The target is the transcriptional regulator SlyA from Actinomycetes.

Target sequence: MNDTTWLSSTQQRTWRRWLRLNALLPAALHRGLQSDAGLSLPDFDVLVVLTDSPDARVRVAELARGLHWERSRVSHHIARMERRGLVAREDCAEDGRGAWVMLTAQGRTAIEQAAPAHVQTVRRLVFEALTPDEVDVLDTVIEKVLARLEEAGPPA

Starting nanobody, numbered sequentially along the chain: QVQLVETGGGLVQAGGSLRLSCAASGSTFSTKIMGWFRQAPGKEREFVATIGSSGVVTYYADSVKGRFTISRDNGKNMVYLQMHSLKPEDTAIYYCAAIRLQSDGGRYFKYYWGQGTQVTVSS

Predicted structure:
Amino acid sequence: MNDTTWLSSTQQRTWRRWLRLNALLPAALHRGLQSDAGLSLPDFDVLVVLTDSPDARVRVAELARGLHWERSRVSHHIARMERRGLVAREDCAEDGRGAWVMLTAQGRTAIEQAAPAHVQTVRRLVFEALTPDEVDVLDTVIEKVLARLEEAGPPA
Amino acid sequence: QVQLVETGGGLVQAGGSLRLSCAASGSTFSTKIMGWFRQAPGKEREFVATIGSSGVVTYYADSVKGRFTISRDNGKNMVYLQMHSLKPEDTAIYYCAAIRLQSDGGRYFKYYWGQGTQVTVSS
């Protein structure tokens, strides 16, 4: 009986490259954000949620849901960002849902500087090396894999 | 939703100047990064300039630095592109864009485009 539990040679090479890409690309994006705007990727993600929120503020619980973080992680990270002047907290939360987190003027300047620079980093590292046809094939490949992952996901 | 209408395009001699305007409608103009992009015949749409929500942070493509200036007037919901020292290579359809950062687990961008305005620079 033939055993097909192993990847082919081409599949193994592709999978190893995929894993390496997943490790290296975020590190390179982090270095770019740090260099261009003094932000970590988690800083960037918090600031994006705030700029996308009404009045540029959210409850800690809502921020945790939007980032897919535990509330304690959000609280610790927000405290560090507040010390850097990027966000502010409103301490008195009367309804027990936690404090408000608000975007400061410095935080808005930081994300507005970081976002265009981040786009340029993505273009330089990923898309400038690819032809339009290669981008189209890559898009199709990623779509197929994402569809399989969405089918396999656990119930909410 | 954001709707964007560009005006001010036209024919100009090389070395000349032109000012593009973009009128924005919608509830969140003053909180969005705004920009200008262009597309020459047979080429992909390319970045020209962006401006942050308060007007403080700006970026320019290398090809236009020193010649083009982006500005905005949040009171009038307007974005402008002042172009000087125009070259035939600047000939393109110019598009106004509003840029929204998506918070859904990613670091990707949604662009809202105007219909474009033609700029033609003759030699």

Every structure and binding outcome here comes from prediction rather than measurement.

## Variant 1: G52P

The binder's G52, in CDR2, only grazes target E112. With proline there, predicted affinity decreases sharply, and the complex cannot be modelled reliably. Proline restricts the backbone and may distort the loop where binder S53 hydrogen-bonds to E112.

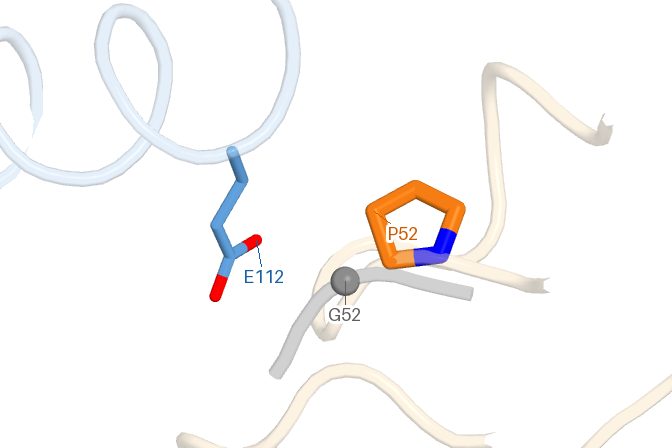
G52P beside target E112, with the old residue gray, the new one orange and the target blue. Each close-up shows one of several predicted models, with close polar atoms joined by dashes; only those that persist from model to model count as bonds in the text.

## Variant 2: S53Y+F109M

Binder S53 makes two hydrogen bonds with target E112, while F109 in CDR3 rests against target A115 and V119. Predicted binding is reduced, and no dependable pose emerges. Tyrosine may fit poorly, or methionine may cover the nonpolar surface less well, but the pair cannot separate these effects.

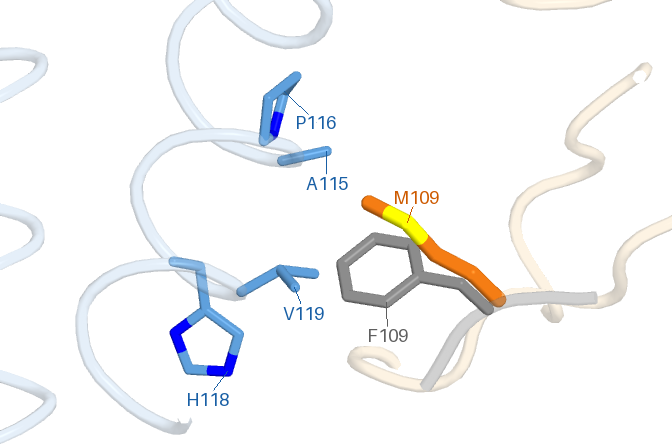
F109M with target A115, P116, H118 and V119.

## Variant 3: R107F

In the binder's CDR3, R107 lies against target L41, F44 and H118 and forms a salt bridge with D45. Phenylalanine increases predicted affinity and is carried forward. Its ring contacts target F44, V48, H118 and V119. Burying this largely nonpolar patch apparently outweighs losing both the salt bridge and a hydrogen bond from binder S103 to target D52.

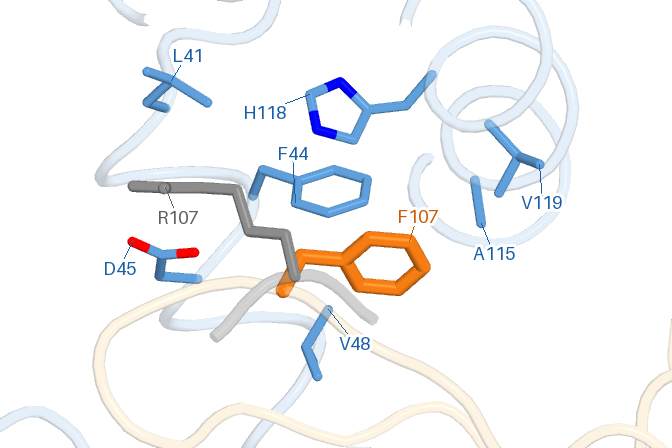
R107F among target L41, F44, D45, V48, A115, H118 and V119.

## Variant 4: V57H+L101S

Binder V57 in CDR2 touches target Q113, and L101 in CDR3 sits against target I111 and A115. Predicted binding is greatly reduced, leaving the binder's placement uncertain. A small, polar serine probably cannot replace leucine on this hydrophobic surface, although the histidine may also contribute.

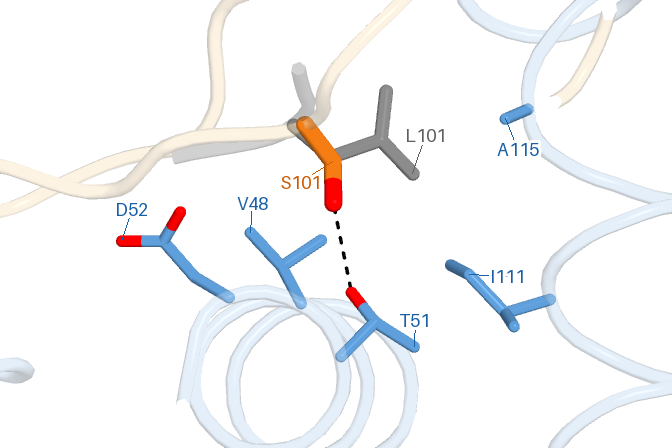
L101S near target V48, T51, D52, I111 and A115.

## Variant 5: D104E

Binder D104, in CDR3, has no persistent contact with the target. Lengthening it to glutamate leaves predicted binding essentially unchanged, so aspartate stays. Glutamate finds no steady partner either, and the charge is the same, which likely explains the indifference.

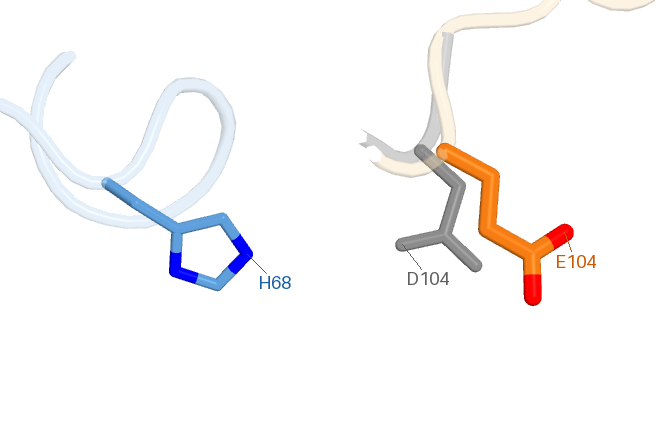
D104E and target H68.

## Variant 6: S53H+Q102K

Binder S53 has its two hydrogen bonds to target E112, while Q102 in CDR3 only brushes target V48 and D52. Predicted affinity increases, and both substitutions join the best design so far.

K102 forms a salt bridge with target D52, and H53 retains the backbone hydrogen bond to E112. Binder S54 now also hydrogen-bonds to E112, and S103 to target D45, though I33 loses touch with E112. The new charge pair is a plausible source of the gain, but neither substitution is tested alone.

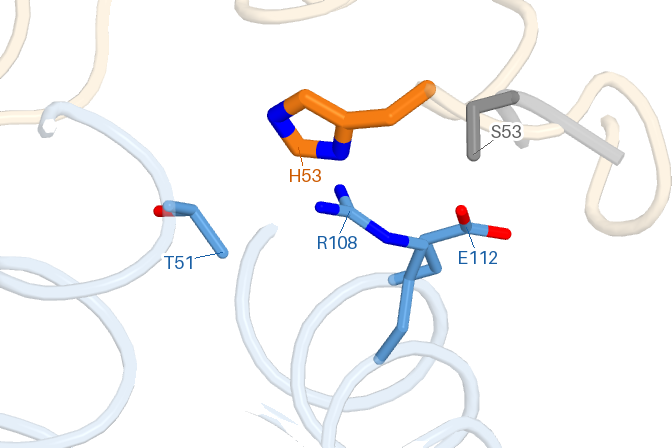
S53H with target T51, R108 and E112.

## Variant 7: D104E

In the best design so far, binder D104 now hydrogen-bonds to target H68. This time glutamate reduces predicted binding and is dropped. E104 has no steady contact, suggesting that the extra methylene misplaces its carboxylate. A conservative substitution can become costly once the original residue has a partner.

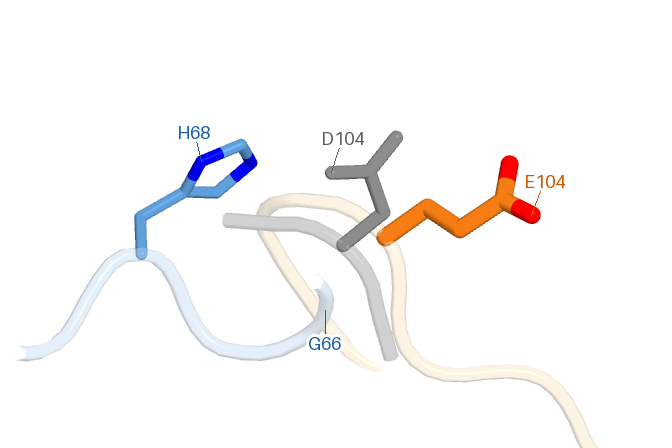
D104E near target G66 and H68.

## Variant 8: K32F+D104E

Binder K32, in CDR1, has no lasting target contact, and D104 is bonded to target H68. Predicted affinity decreases steeply, and the model settles on no reliable pose. Losing the H68 bond may account for part of this, but the contacts do not explain why the pair fares worse than D104E alone.

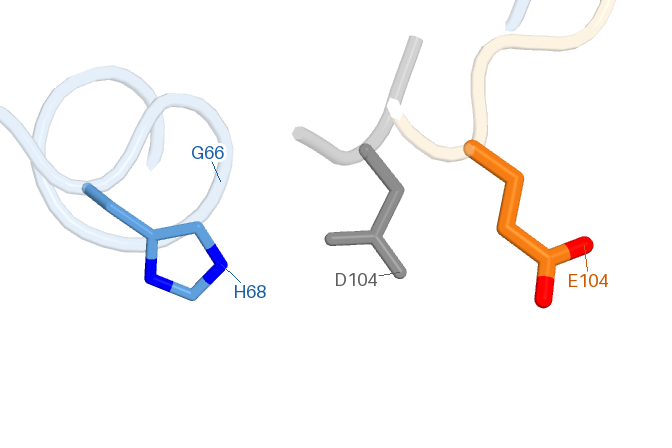
The D104E substitution of this pair, with target G66 and H68.

## Variant 9: K32F+S54D

Binder K32 again starts without a steady partner, while S54 in CDR2 makes two hydrogen bonds with target E112. Predicted binding is improved, and this variant becomes the best design so far.

F32 has no steady contact, and D54 sits near the like-charged E112, so local chemistry does not explain the gain. The pose shifts, however: binder I33 regains E112, and Y59 reaches target A117 and Q120. Meanwhile, binder V57 leaves E112 and R100 loses its salt bridge with target D52. The new seating may be responsible, with neither substitution creditable alone.

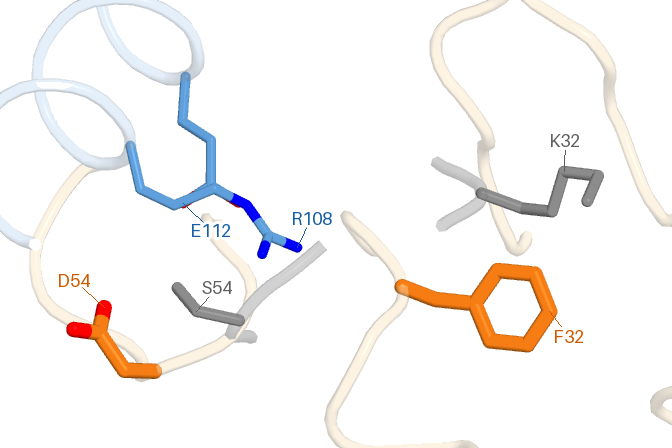
S54D and K32F with target R108 and E112.

## Variant 10: H53S+F107R

Both substitutions restore starting residues. Binder H53 lies against target R108 and E112, hydrogen-bonding to the latter, and F107 covers target F44, V48, A115, H118 and V119. The result is a large decrease in predicted affinity.

S53 keeps the E112 bonds but lacks histidine's packing. R107 recovers the salt bridge with target D45, yet touches only F44 of the former patch. Given variant 3, losing the phenyl ring probably explains at least part of the decrease.

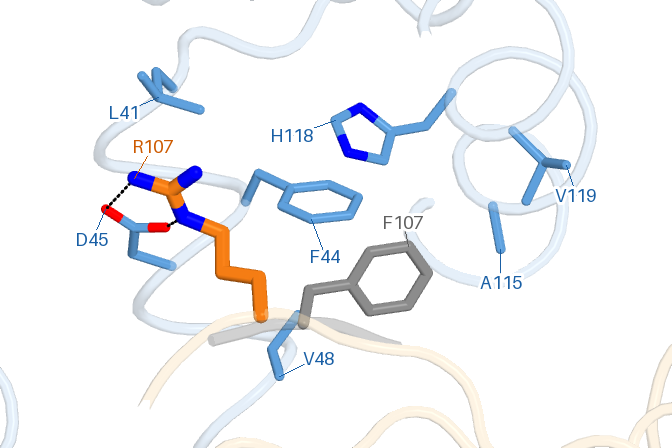
F107R among target L41, F44, D45, V48, A115, H118 and V119.

## Variant 11: T31N+H53R

Binder T31 in CDR1 makes a backbone hydrogen bond with target R108, and H53 contacts both R108 and E112. Together the substitutions reduce predicted binding. N31 has no steady contact, while R53 keeps the packing but brings a positive charge close to R108. Repulsion, the lost bond or both may outweigh the restored salt bridge from binder R100 to target D52.

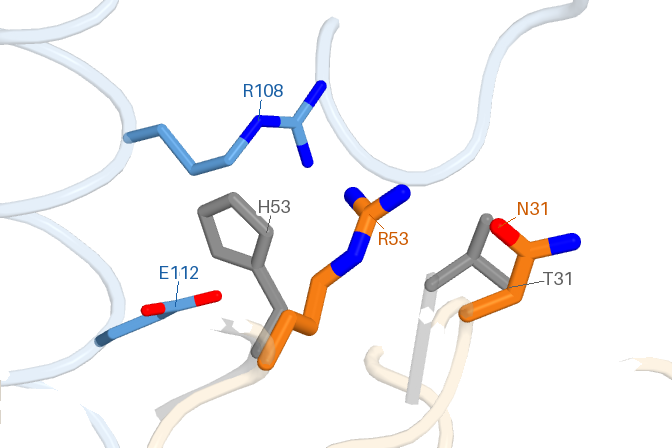
H53R and T31N beside target R108 and E112.

## Variant 12: L101K

Binder L101 nestles against target T51, I111 and A115. Predicted affinity decreases greatly with lysine, and no trustworthy pose is found. Burying a charge on this mostly nonpolar surface is probably costly. This single substitution supports the suspicion from variant 4 that the position needs a hydrophobic side chain.

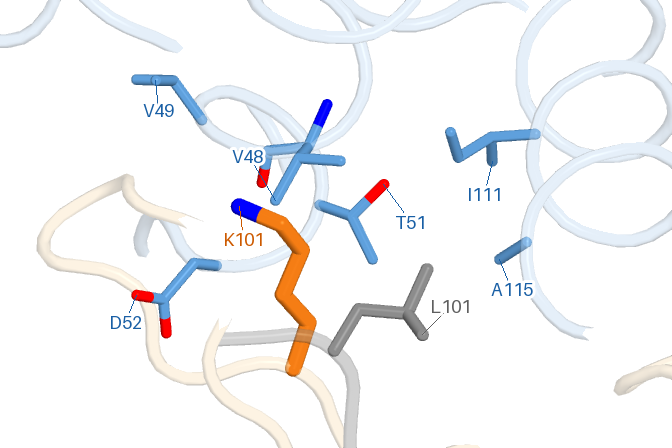
L101K laid onto the earlier design's pose, with target V48, V49, T51, D52, I111 and A115.

## Variant 13: K102V+F109L

Binder K102 forms its salt bridge with target D52, and F109 spans target A115, P116 and V119. Here predicted binding is much reduced. V102 scarcely reaches V48 and D52, and L109 retains only V119. Binder R100 pairs with D52 instead, but this apparently cannot offset the combined loss of lysine and aromatic coverage.

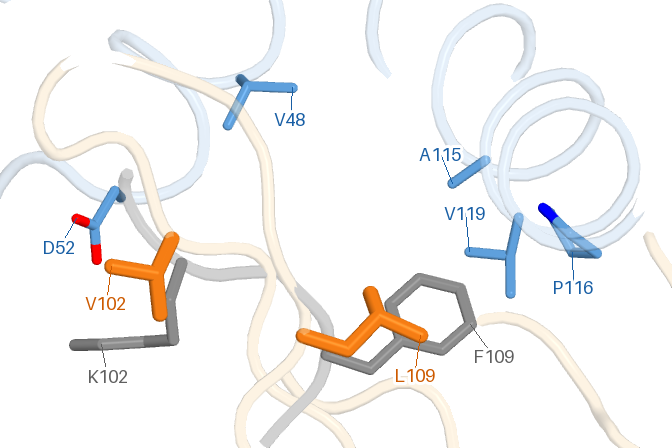
F109L and K102V with target V48, D52, A115, P116 and V119.

## Variant 14: Y59I+F109M

Binder Y59 in CDR2 lies along target P116, A117 and Q120, while F109 covers A115, P116 and V119. Predicted binding is about unchanged, and neither substitution is kept. I59 contacts target Q113 and P116, and M109 retains P116 and V119. These nonpolar replacements seem to preserve enough packing, which makes S53Y the likelier culprit in variant 2, though the background differs.

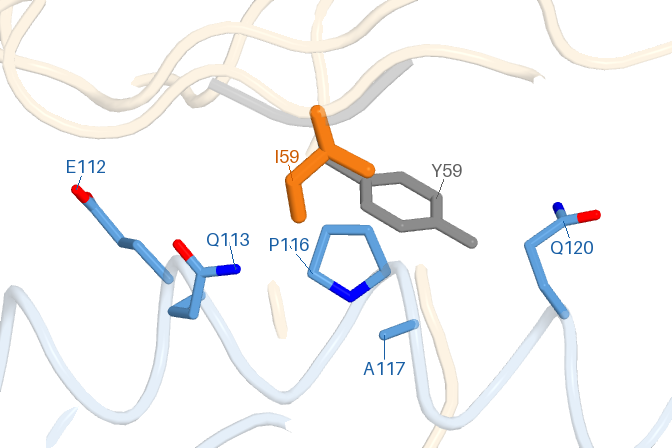
Y59I with target E112, Q113, P116, A117 and Q120.

## Variant 15: F109Q

Glutamine replaces binder F109, the ring resting on target A115, P116 and V119. Predicted affinity decreases sharply. Q109 touches only V119, and binder F107 also loses A115. Glutamine resembles methionine in length, so its polar amide is the likely mismatch with this surface.

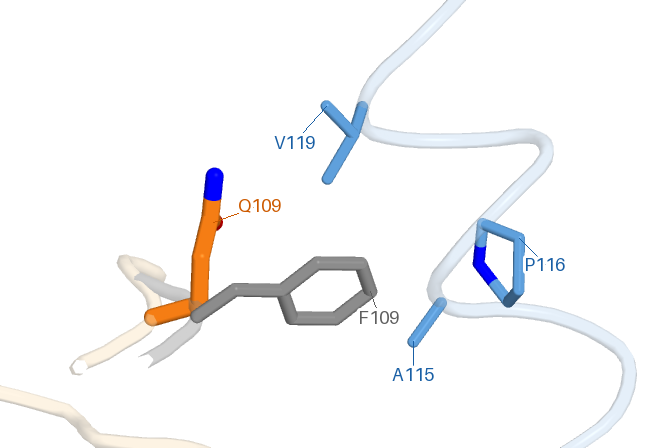
F109Q beside target A115, P116 and V119.

## What the predictions favor

The best design overall is variant 9, carrying K32F+S53H+S54D+Q102K+F107 in place of R107. Its interface is modelled with confidence, and its predicted binding is greatly improved over the start.

Final sequence: QVQLVETGGGLVQAGGSLRLSCAASGSTFSTFIMGWFRQAPGKEREFVATIGHDGVVTYYADSVKGRFTISRDNGKNMVYLQMHSLKPEDTAIYYCAAIRLKSDGGFYFKYYWGQGTQVTVSS

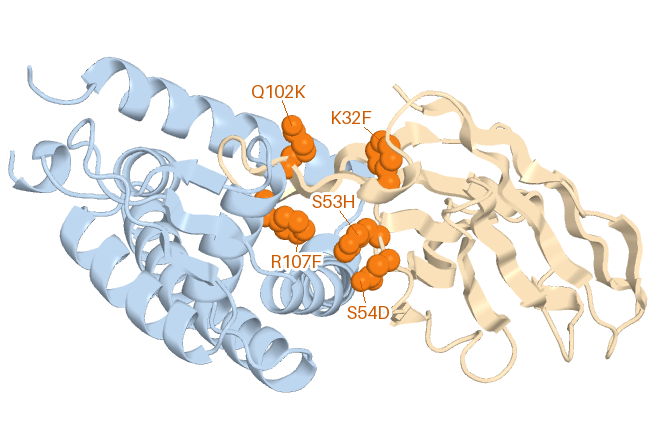
The final complex, with the target pale blue, the binder pale orange and the side chains that differ from the start as orange spheres.

The predictions favor a hydrophobic CDR3 laid against the target's helices. Binder position 107 does best with phenylalanine on target F44, V48, H118 and V119, and position 101 with leucine on T51, I111 and A115. Position 109 wants nonpolar coverage of target P116 and V119, supplied by phenylalanine or, alongside Y59I, methionine.

Around this core, the favored binder has K102 paired with target D52, aspartate rather than glutamate at 104, H53 against target R108 and E112, and Y59 along P116, A117 and Q120. The evidence for K102 and H53, as for F32 and D54, comes only from paired substitutions.

The predictions argue against polar or charged side chains at binder positions 101 and 109, proline at 52 and, less certainly, tyrosine or arginine at 53. They also disfavor trading the phenyl ring at 107 for a salt bridge.